A binder for this site had to cover a long, mostly hydrophobic helical surface while accommodating the charges that interrupt it, including an aspartate and an arginine lying close together. The target was a PhoU domain-containing protein from Solirubrobacter. All structures and binding outcomes described here were computed, not measured.

Target sequence: MTATSTQDPEKIVAGIRDGQEELLTAGRTTMIEAAEALEQTLGMFADADDKLAEATEIDWMTRLLHARASFTRDLLSASSRFTRELLTP

Starting minibinder, 93 residues: NKLKKTLEEELENAEKLVEIAEKLVEKLGGGKEEVELLKELIKKLKEVIDNADDDEEAILKVFIIATKIISIVINAFIDALIKFVEKEEEENE

Folding the sequences together gives this model.
């Protein structure tokens, strides 16, 4: 066996497996980061809706915007539970 | 004015949602049609805010468009999550 093989099949196969593991780890990390960003951004949407509701003095618009803020917070909570059930244990 | 500033906050939040969807497509693949639709909705949202002549009409238009963006992004996230879990399960078998 030569000590200077540049096409060592065992090293090539090990490199492919390491690359596959890195892709799965990167995918999980991406999903976790996306979930955190989604939750933060939905919270910011709900806060902005409440601010907009307070800025308008029109009663039906106030109710509409507060209702979306509430819906958005419920959606955030449901999405968080769904994500945790699928990504962590 | 105060109302327009708050509408621009809605736009900024919508842009952040679209960035999340773009990152998902870039890193995990799929959903290109949804990202293109989201970009069109962002463009429309900017036009509504820039052309707002009637604050009430602008609020309703922003509300409708932002709700569409939220829905599409959440669906894209759920699709990506399900596909990732399916792929992870296949490699454990």
């Amino acid at each position: 066996m030569t000590a200077t093989s540049t096409q060592d099949p065992e090293k090539i196969v090990a490199g492919i497996r390491d690359g596959q593991e890195e892709l799965l780890t990167a995918g999980r990390t991406t999903m976790i980061e996306a979930a955190e960003a989604l939750e933060q951004t939905l919270g910011m949407f709900a806060d902005a809706d409440d601010k907009l509701a307070e800025a308008t003095e029109i009663d039906w618009m106030t109710r509409l915007l507060h209702a979306r803020a509430s819906f958005t917070r419920d959606l955030l909570s449901a999405s968080s539970r769904f994500t945790r059930e699928l990504l962590t244990p | 004015n105060k109302l327009k500033k708050t509408l621009e906050e809605e736009l900024e939040n919508a842009e952040k949602l679209v960035e999340i969807a773009e990152k998902l497509v870039e890193k995990l693949g799929g959903g290109k049609e949804e990202v293109e639709l989201l970009k069109e909705l962002i463009k429309k949202l900017k036009e509504v805010i820039d052309n707002a002549d009637d604050d009430e009409e602008a609020i309703l238009k922003v509300f409708i468009i932002a709700t569409k963006i939220i829905s599409i992004v959440i669906n894209a996230f759920i699709d990506a999550l399900i596909k990732f879990v399916e792929k992870e399960e296949e490699e454990n078998e």

The binder met the target with its first and third helices. Each step mutated the best design so far and was judged against it.

Summary for T6L: a predicted improvement. Near the start of binder helix 1, threonine had rested against the target's Lys51 and Leu52. Leucine kept both partners, and binder Glu9 gained contact with target Ala48. A larger, wholly nonpolar side chain probably made a better match for a leucine and the hydrocarbon stem of a lysine. The mutation was carried forward.

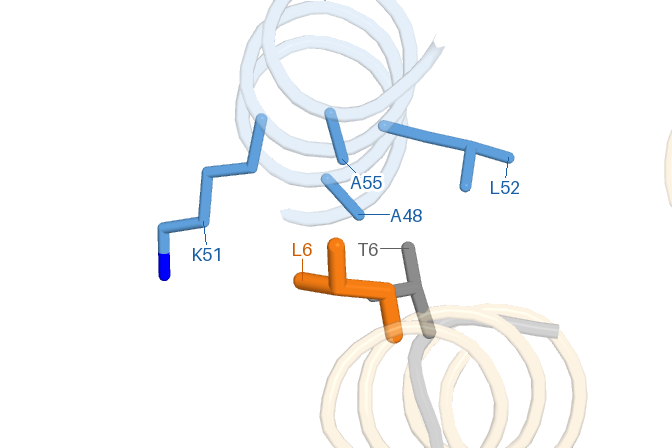
T6L, with the old side chain in gray, the new one in orange, and target Ala48, Lys51, Leu52 and Ala55 in blue. Each close-up shows one of several predicted models, with close polar atoms joined by dashes; some don't hold up in repeat predictions, and the text doesn't count them.

On a quick pass, I74V seemed to help predicted binding. In binder helix 3, isoleucine had touched the target's Leu42 and Leu75, whereas valine, one carbon smaller, reached only Leu75. Losing a contact did not explain the gain, although the smaller residue may have let the helices settle together more easily. Val74 joined Leu6 in the best design so far.

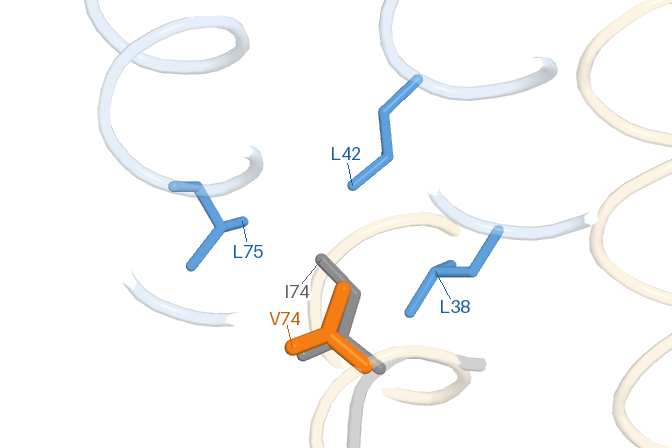
I74V beside target Leu38, Leu42 and Leu75.

A14S with I70Y weakened predicted binding. Both original residues had leaned on target Phe45. Ser14 in helix 1 only grazed it, while Tyr70 in helix 3 kept it, reached target Leu42 and Leu75, and hydrogen-bonded to Thr72. Elsewhere, binder Glu10, Leu24 and Ile78 each lost packing. The bulky ring may have displaced its neighbors, or serine may have been too polar; this step could not separate the two. Neither was kept.

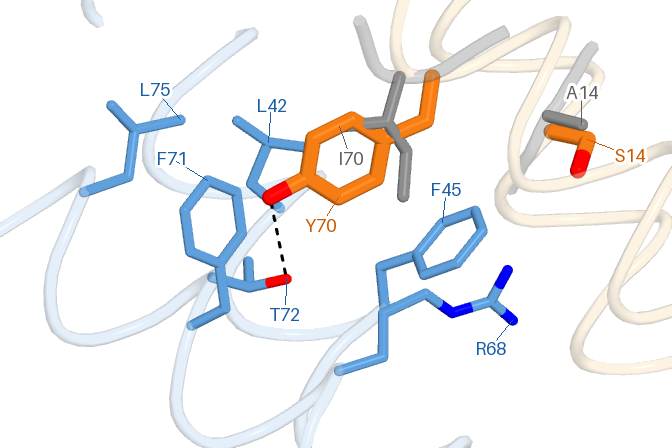
A14S and I70Y with target Leu42, Phe45, Thr72 and Leu75.

Summary for I20T with A80E: a large predicted setback. Binder Ile20 had nestled among target Ala34, Ala37 and Leu38, and binder Ala80 had lain against target Met31. Both replacements made only glancing contact. Placing a hydroxyl and a carboxylate by nonpolar surfaces plausibly cost hydration without supplying polar partners, though the share of each was unknown. The pair was dropped.

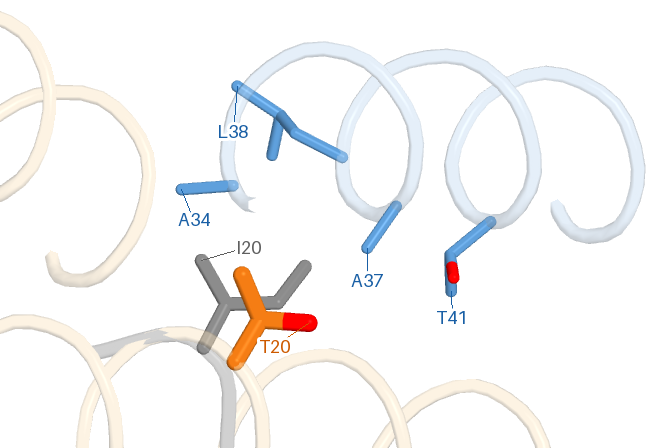
I20T facing target Ala34, Ala37, Leu38 and Thr41.

A quick look at I20F suggested much weaker predicted binding. The ring still met target Ala34 and Leu38 but lost Ala37, and binder Leu24, Leu28 and Ala80 lost their respective contacts with target Ala34, Thr30 and Met31. Hydrophobicity alone was evidently insufficient here, and the ring may have propped the helices apart. Ile20 stayed.

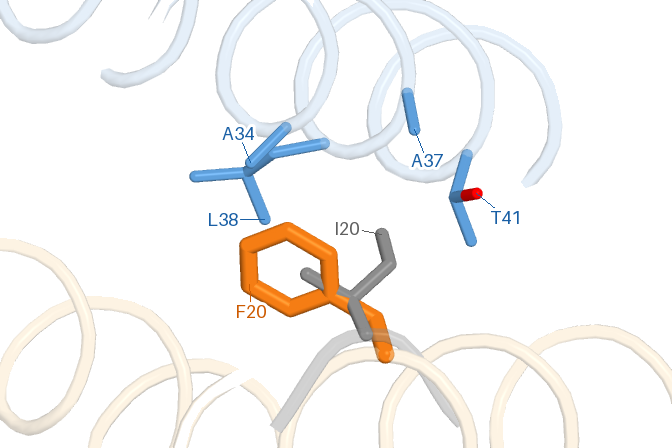
I20F facing target Ala34, Ala37, Leu38 and Thr41.

F63I with L81I weakened modelled binding. In helix 3, position 63 exchanged target Leu64 for Leu65 while retaining its backbone hydrogen bond with Arg68. Binder residue 81 remained among target Met31, Phe82, Leu86 and Leu87 but lost Thr83, and binder Leu24 and Phe77 parted from Met31. Isoleucine branches close to the backbone, which may have fitted either site poorly. Both mutations were discarded.

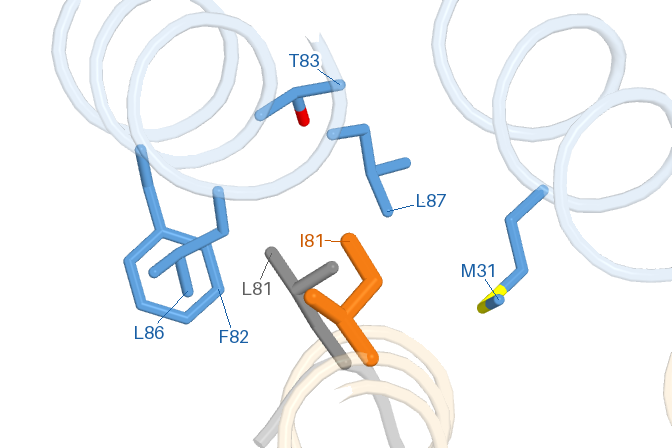
L81I among target Met31, Phe82, Thr83, Leu86 and Leu87.

Summary for N13S with K16F: a predicted setback. In helix 1, Asn13 had touched target Met44 and Phe45 and hydrogen-bonded to the Met44 backbone; serine retained only Phe45. Binder Phe16 kept the lysine's contact with Met44 and added target Thr41. The ring's extra packing may have failed to repay what the short serine gave up, but neither mutation was tested alone, and neither was retained.

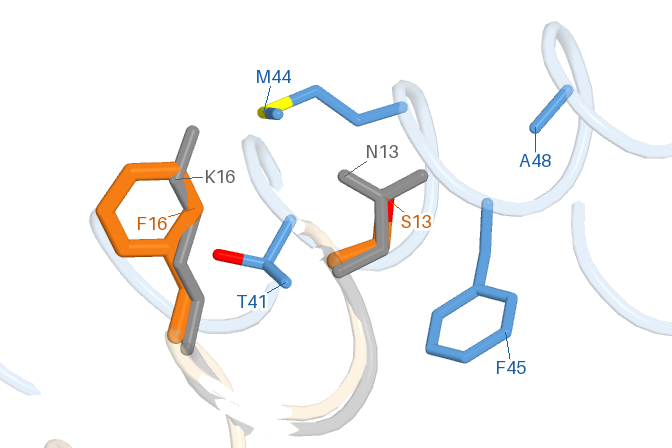
N13S and K16F near target Thr41, Met44, Phe45 and Ala48.

On a quick pass, E88R seemed neutral for predicted binding. Near the end of helix 3, glutamate had formed a salt bridge with target Arg28. Arginine gave that up, stayed against target Leu24 and hydrogen-bonded to the backbone of Leu86. One polar interaction may have offset the other. The best design so far kept Glu88.

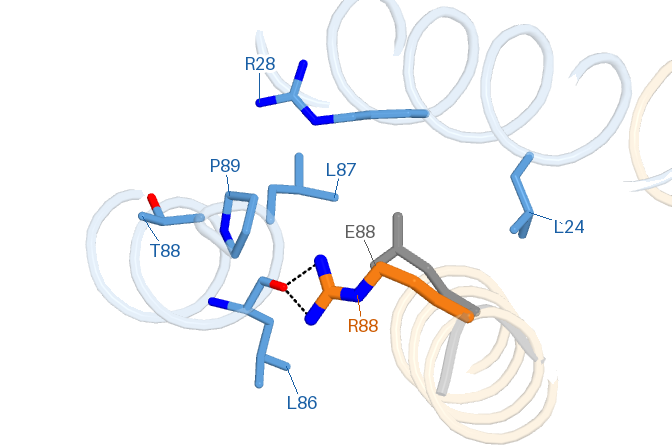
E88R with target Leu24, Arg28 and Leu86.

L6T with V73I sharply weakened predicted binding. The restored Thr6 still touched target Lys51 and Leu52, but binder Glu9 lost target Ala48, reversing the earlier gain. Position 73 in helix 3 only brushed target Leu38 with either side chain. Binder Leu28 and Ile78 also lost packing. Giving up Leu6 probably contributed, given its earlier benefit alone, though Ile73 may have added strain. The pair was rejected.

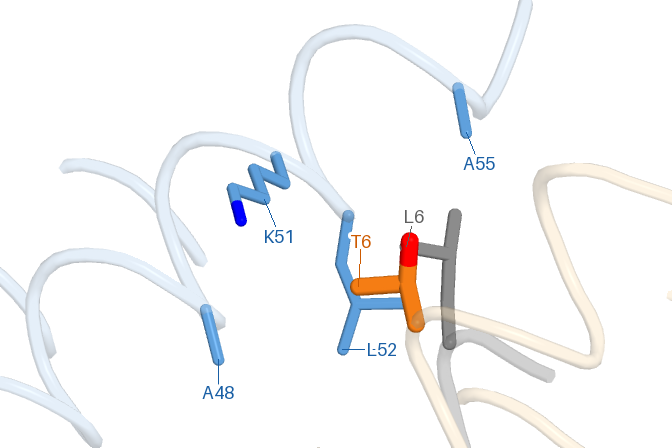
L6T beside target Ala48, Lys51, Leu52 and Ala55.

Summary for L81N with V85L: a computed setback. In helix 3, Asn81 held on to target Met31 and Phe82 but lost Thr83, Leu86 and Leu87, while binder residue 85 touched Leu86 before and after. A polar amide in a hydrophobic cluster was the likelier cause, although this step did not isolate it. Leu81 and Val85 remained.

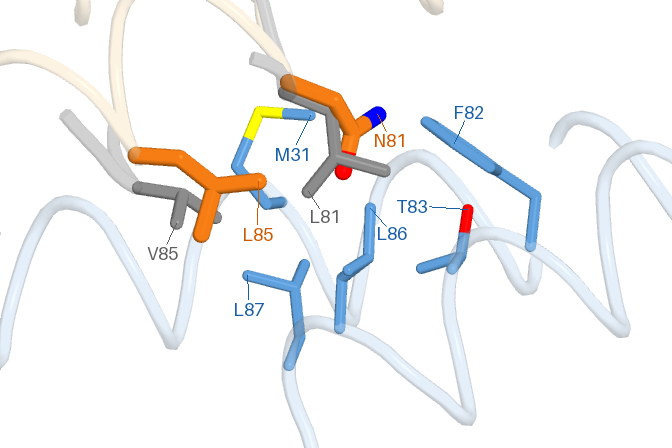
L81N and V85L against target Met31, Phe82, Thr83, Leu86 and Leu87.

A quick look at E10D pointed to weaker predicted binding. Like the glutamate it replaced in helix 1, aspartate touched target Phe45, formed a salt bridge with Arg68 and sat near the negative Asp49. The unchanged contacts offered no explanation, though a shorter side chain might have held the charge in a poorer position. Glu10 was retained.

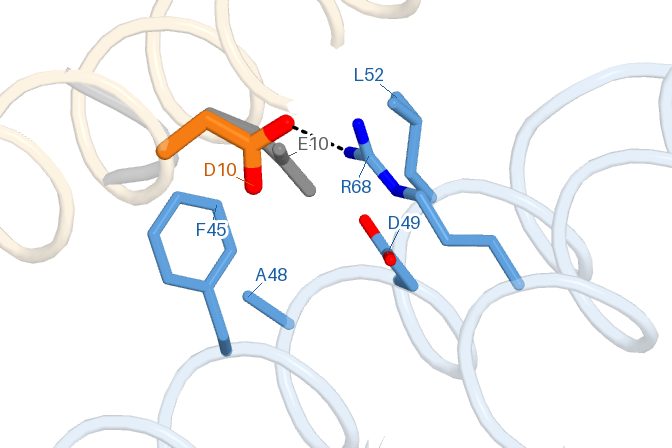
E10D near target Phe45, Asp49 and Arg68.

F63L had no clear effect on predicted binding. Leucine preserved the phenylalanine's contacts with target Leu64 and Arg68, including the backbone hydrogen bond, and added Leu65, while binder Ala14 and Leu28 lost packing. This helix 3 position apparently did not require an aromatic ring. With no gain, Phe63 stayed.

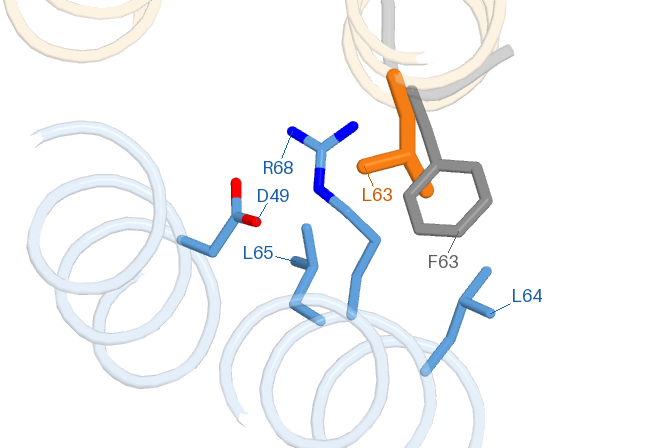
F63L beside target Leu64, Leu65 and Arg68.

Summary for F63D: a predicted setback. Aspartate formed a salt bridge with target Arg68, but it lost Leu64 and came close to the like-charged Asp49. Repulsion and reduced hydrophobic cover probably outweighed the new ion pair, and the mutation was set aside.

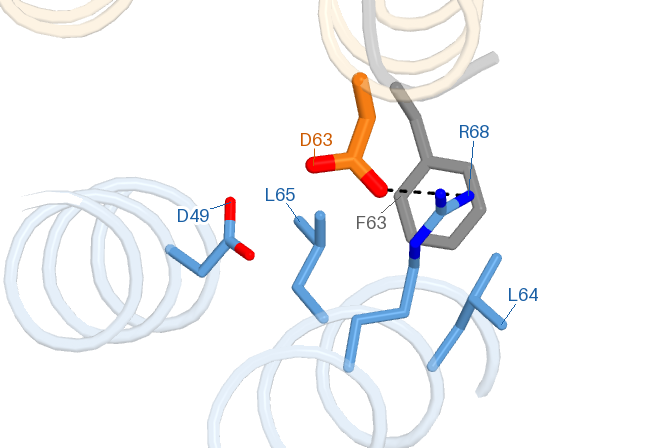
F63D with target Asp49, Leu64, Leu65 and Arg68.

On a quick pass, N13R with I70R seemed to help predicted binding. Binder Ile70 had rested on target Phe45. Arg70 instead formed a salt bridge with target Asp49, hydrogen-bonded to Thr72 and lay against Arg68 despite their shared charge. Binder Arg13 kept Phe45 but gave up target Met44, so that backbone hydrogen bond was dispensable in this setting.

Packing also shifted along helix 1: binder Lys16, Leu17 and Ile20 gained contacts, while Leu6, Leu7 and Glu9 lost some. Giving Asp49 a positive partner was an attractive explanation, but the credit belonged to the pair. Both arginines entered the best design so far.

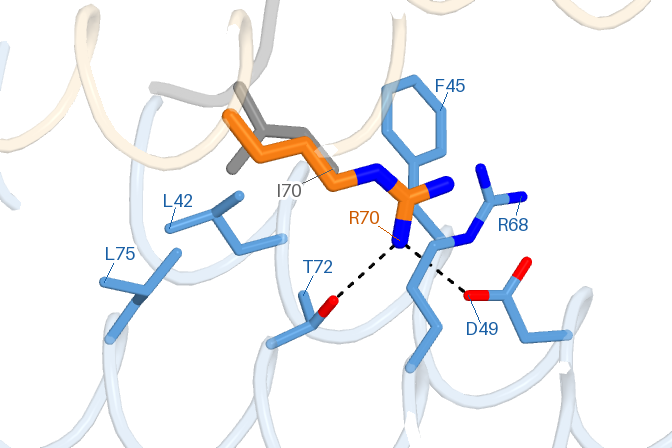
I70R among target Phe45, Asp49, Arg68 and Thr72.

L3M with K27M left predicted binding about the same. At opposite ends of helix 1, position 3 had no lasting target contact with either residue, and position 27 touched target Thr30 with both. Methionine presumably stood in for the hydrocarbon part of lysine. Neither mutation was adopted.

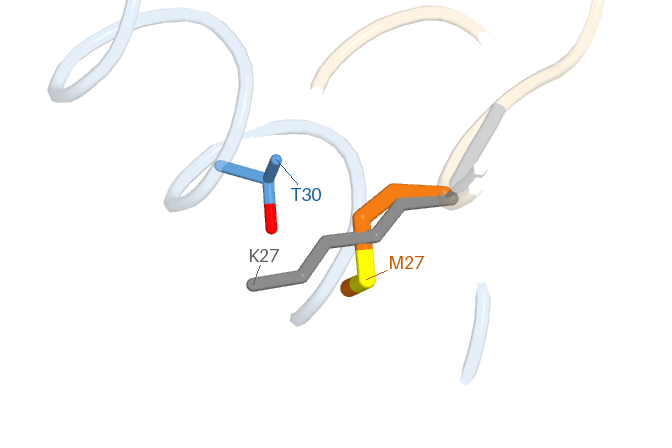
K27M next to target Thr30.

Summary for E12K: a neutral change in the prediction. Neither side chain at this helix 1 position engaged the target consistently, which probably explained why reversing the charge mattered little. Binder Glu56 lost its hydrogen bond to target Trp60 without evident cost. Glu12 was left in place.

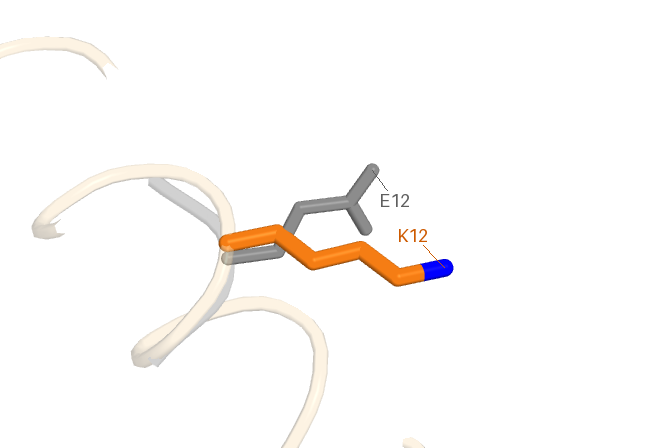
E12K, with no target residue close enough to be drawn.

A quick look at K16G showed little change in predicted binding. Glycine removed this helix 1 residue's contact with target Phe45, but binder Arg70 picked up that ring, perhaps compensating. Binder Arg13 also moved near the like-charged target Arg68. The lysine side chain appeared dispensable, but removing it brought no benefit, so it stayed.

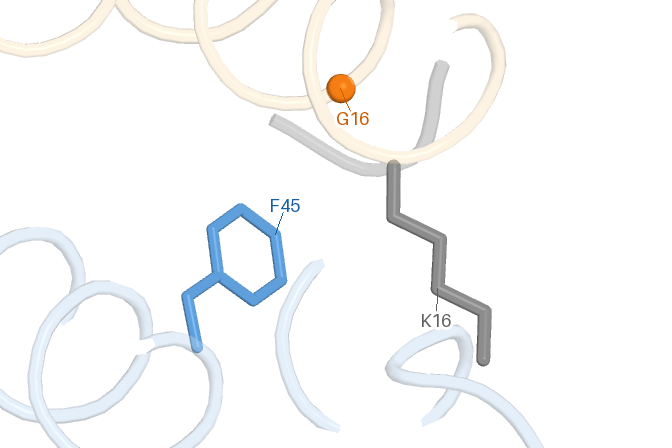
K16G near target Phe45.

E10R greatly weakened predicted binding. Glu10 had formed a salt bridge with target Arg68, whereas arginine merely skimmed Leu52 and did not pair with Asp49. Binder Leu6 and Phe84 lost packing, and new hydrogen bonds from binder Thr67 and the Phe63 backbone contact with Arg68 did not rescue the design. With arginines already at binder positions 13 and 70, the acid may have been an important counterweight to the local positive charge. It was kept.

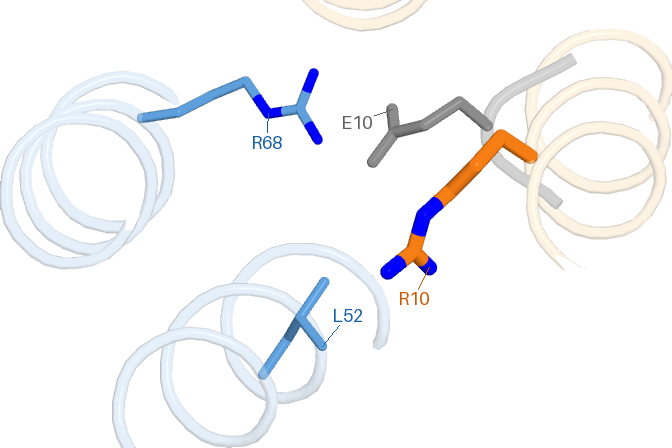
E10R with target Leu52 and Arg68.

Summary for I82T: a neutral change in computed binding. In helix 3, isoleucine had only grazed target Leu86, and threonine made no persistent contact. The position seemed too peripheral for its polarity to matter, and the mutation was not carried forward.

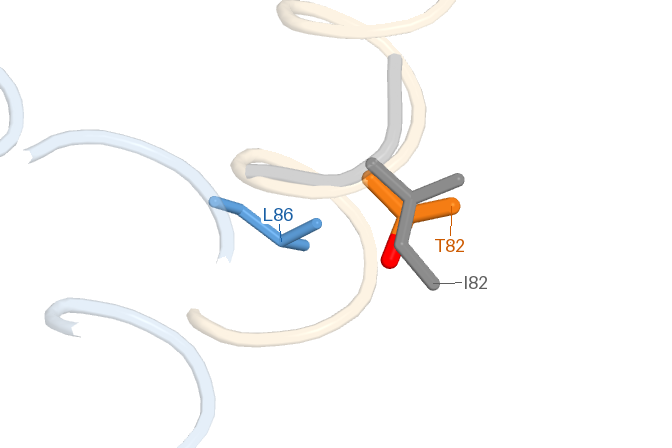
I82T near target Leu86.

The best design overall carried T6L, N13R, I70R and I74V. It was predicted to bind far better than the starting design, and its interface was modelled with confidence.

Final sequence: NKLKKLLEEELERAEKLVEIAEKLVEKLGGGKEEVELLKELIKKLKEVIDNADDDEEAILKVFIIATKIRSIVVNAFIDALIKFVEKEEEENE

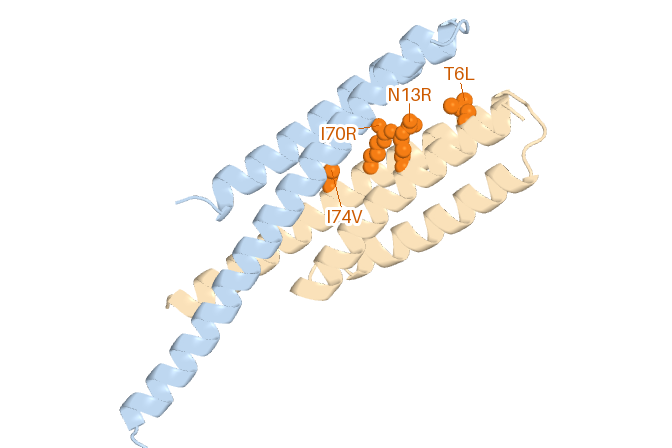
The whole final complex, with the target in pale blue, the binder in pale orange and the side chains that differ from the start as orange spheres.

Taken together, the predictions favored a hydrophobic face with carefully sized side chains. On binder helix 1, that meant leucine at 6 against target Leu52 and isoleucine at 20 by target Ala37 and Thr41. On helix 3, it meant phenylalanine or leucine at 63 by target Leu64 and Leu65, valine at 74 against target Leu75, and probably leucine at 81 among target Met31, Phe82, Leu86 and Leu87. Binder Leu17, Phe77 and Phe84 also made broad modelled contacts but were never varied.

At the charged patch, the predictions favored glutamate at binder position 10 to pair with target Arg68, and arginine at 70 to reach target Asp49 and Thr72, the latter tested only alongside Arg13. Binder positions 3, 12, 16, 27, 82 and 88 each tolerated a substitution. The clearest things to avoid were shortening or reversing the acid at 10, phenylalanine at 20 and aspartate at 63. Paired mutations also cast doubt on tyrosine at 70 and on polar residues at 20, 80 and 81.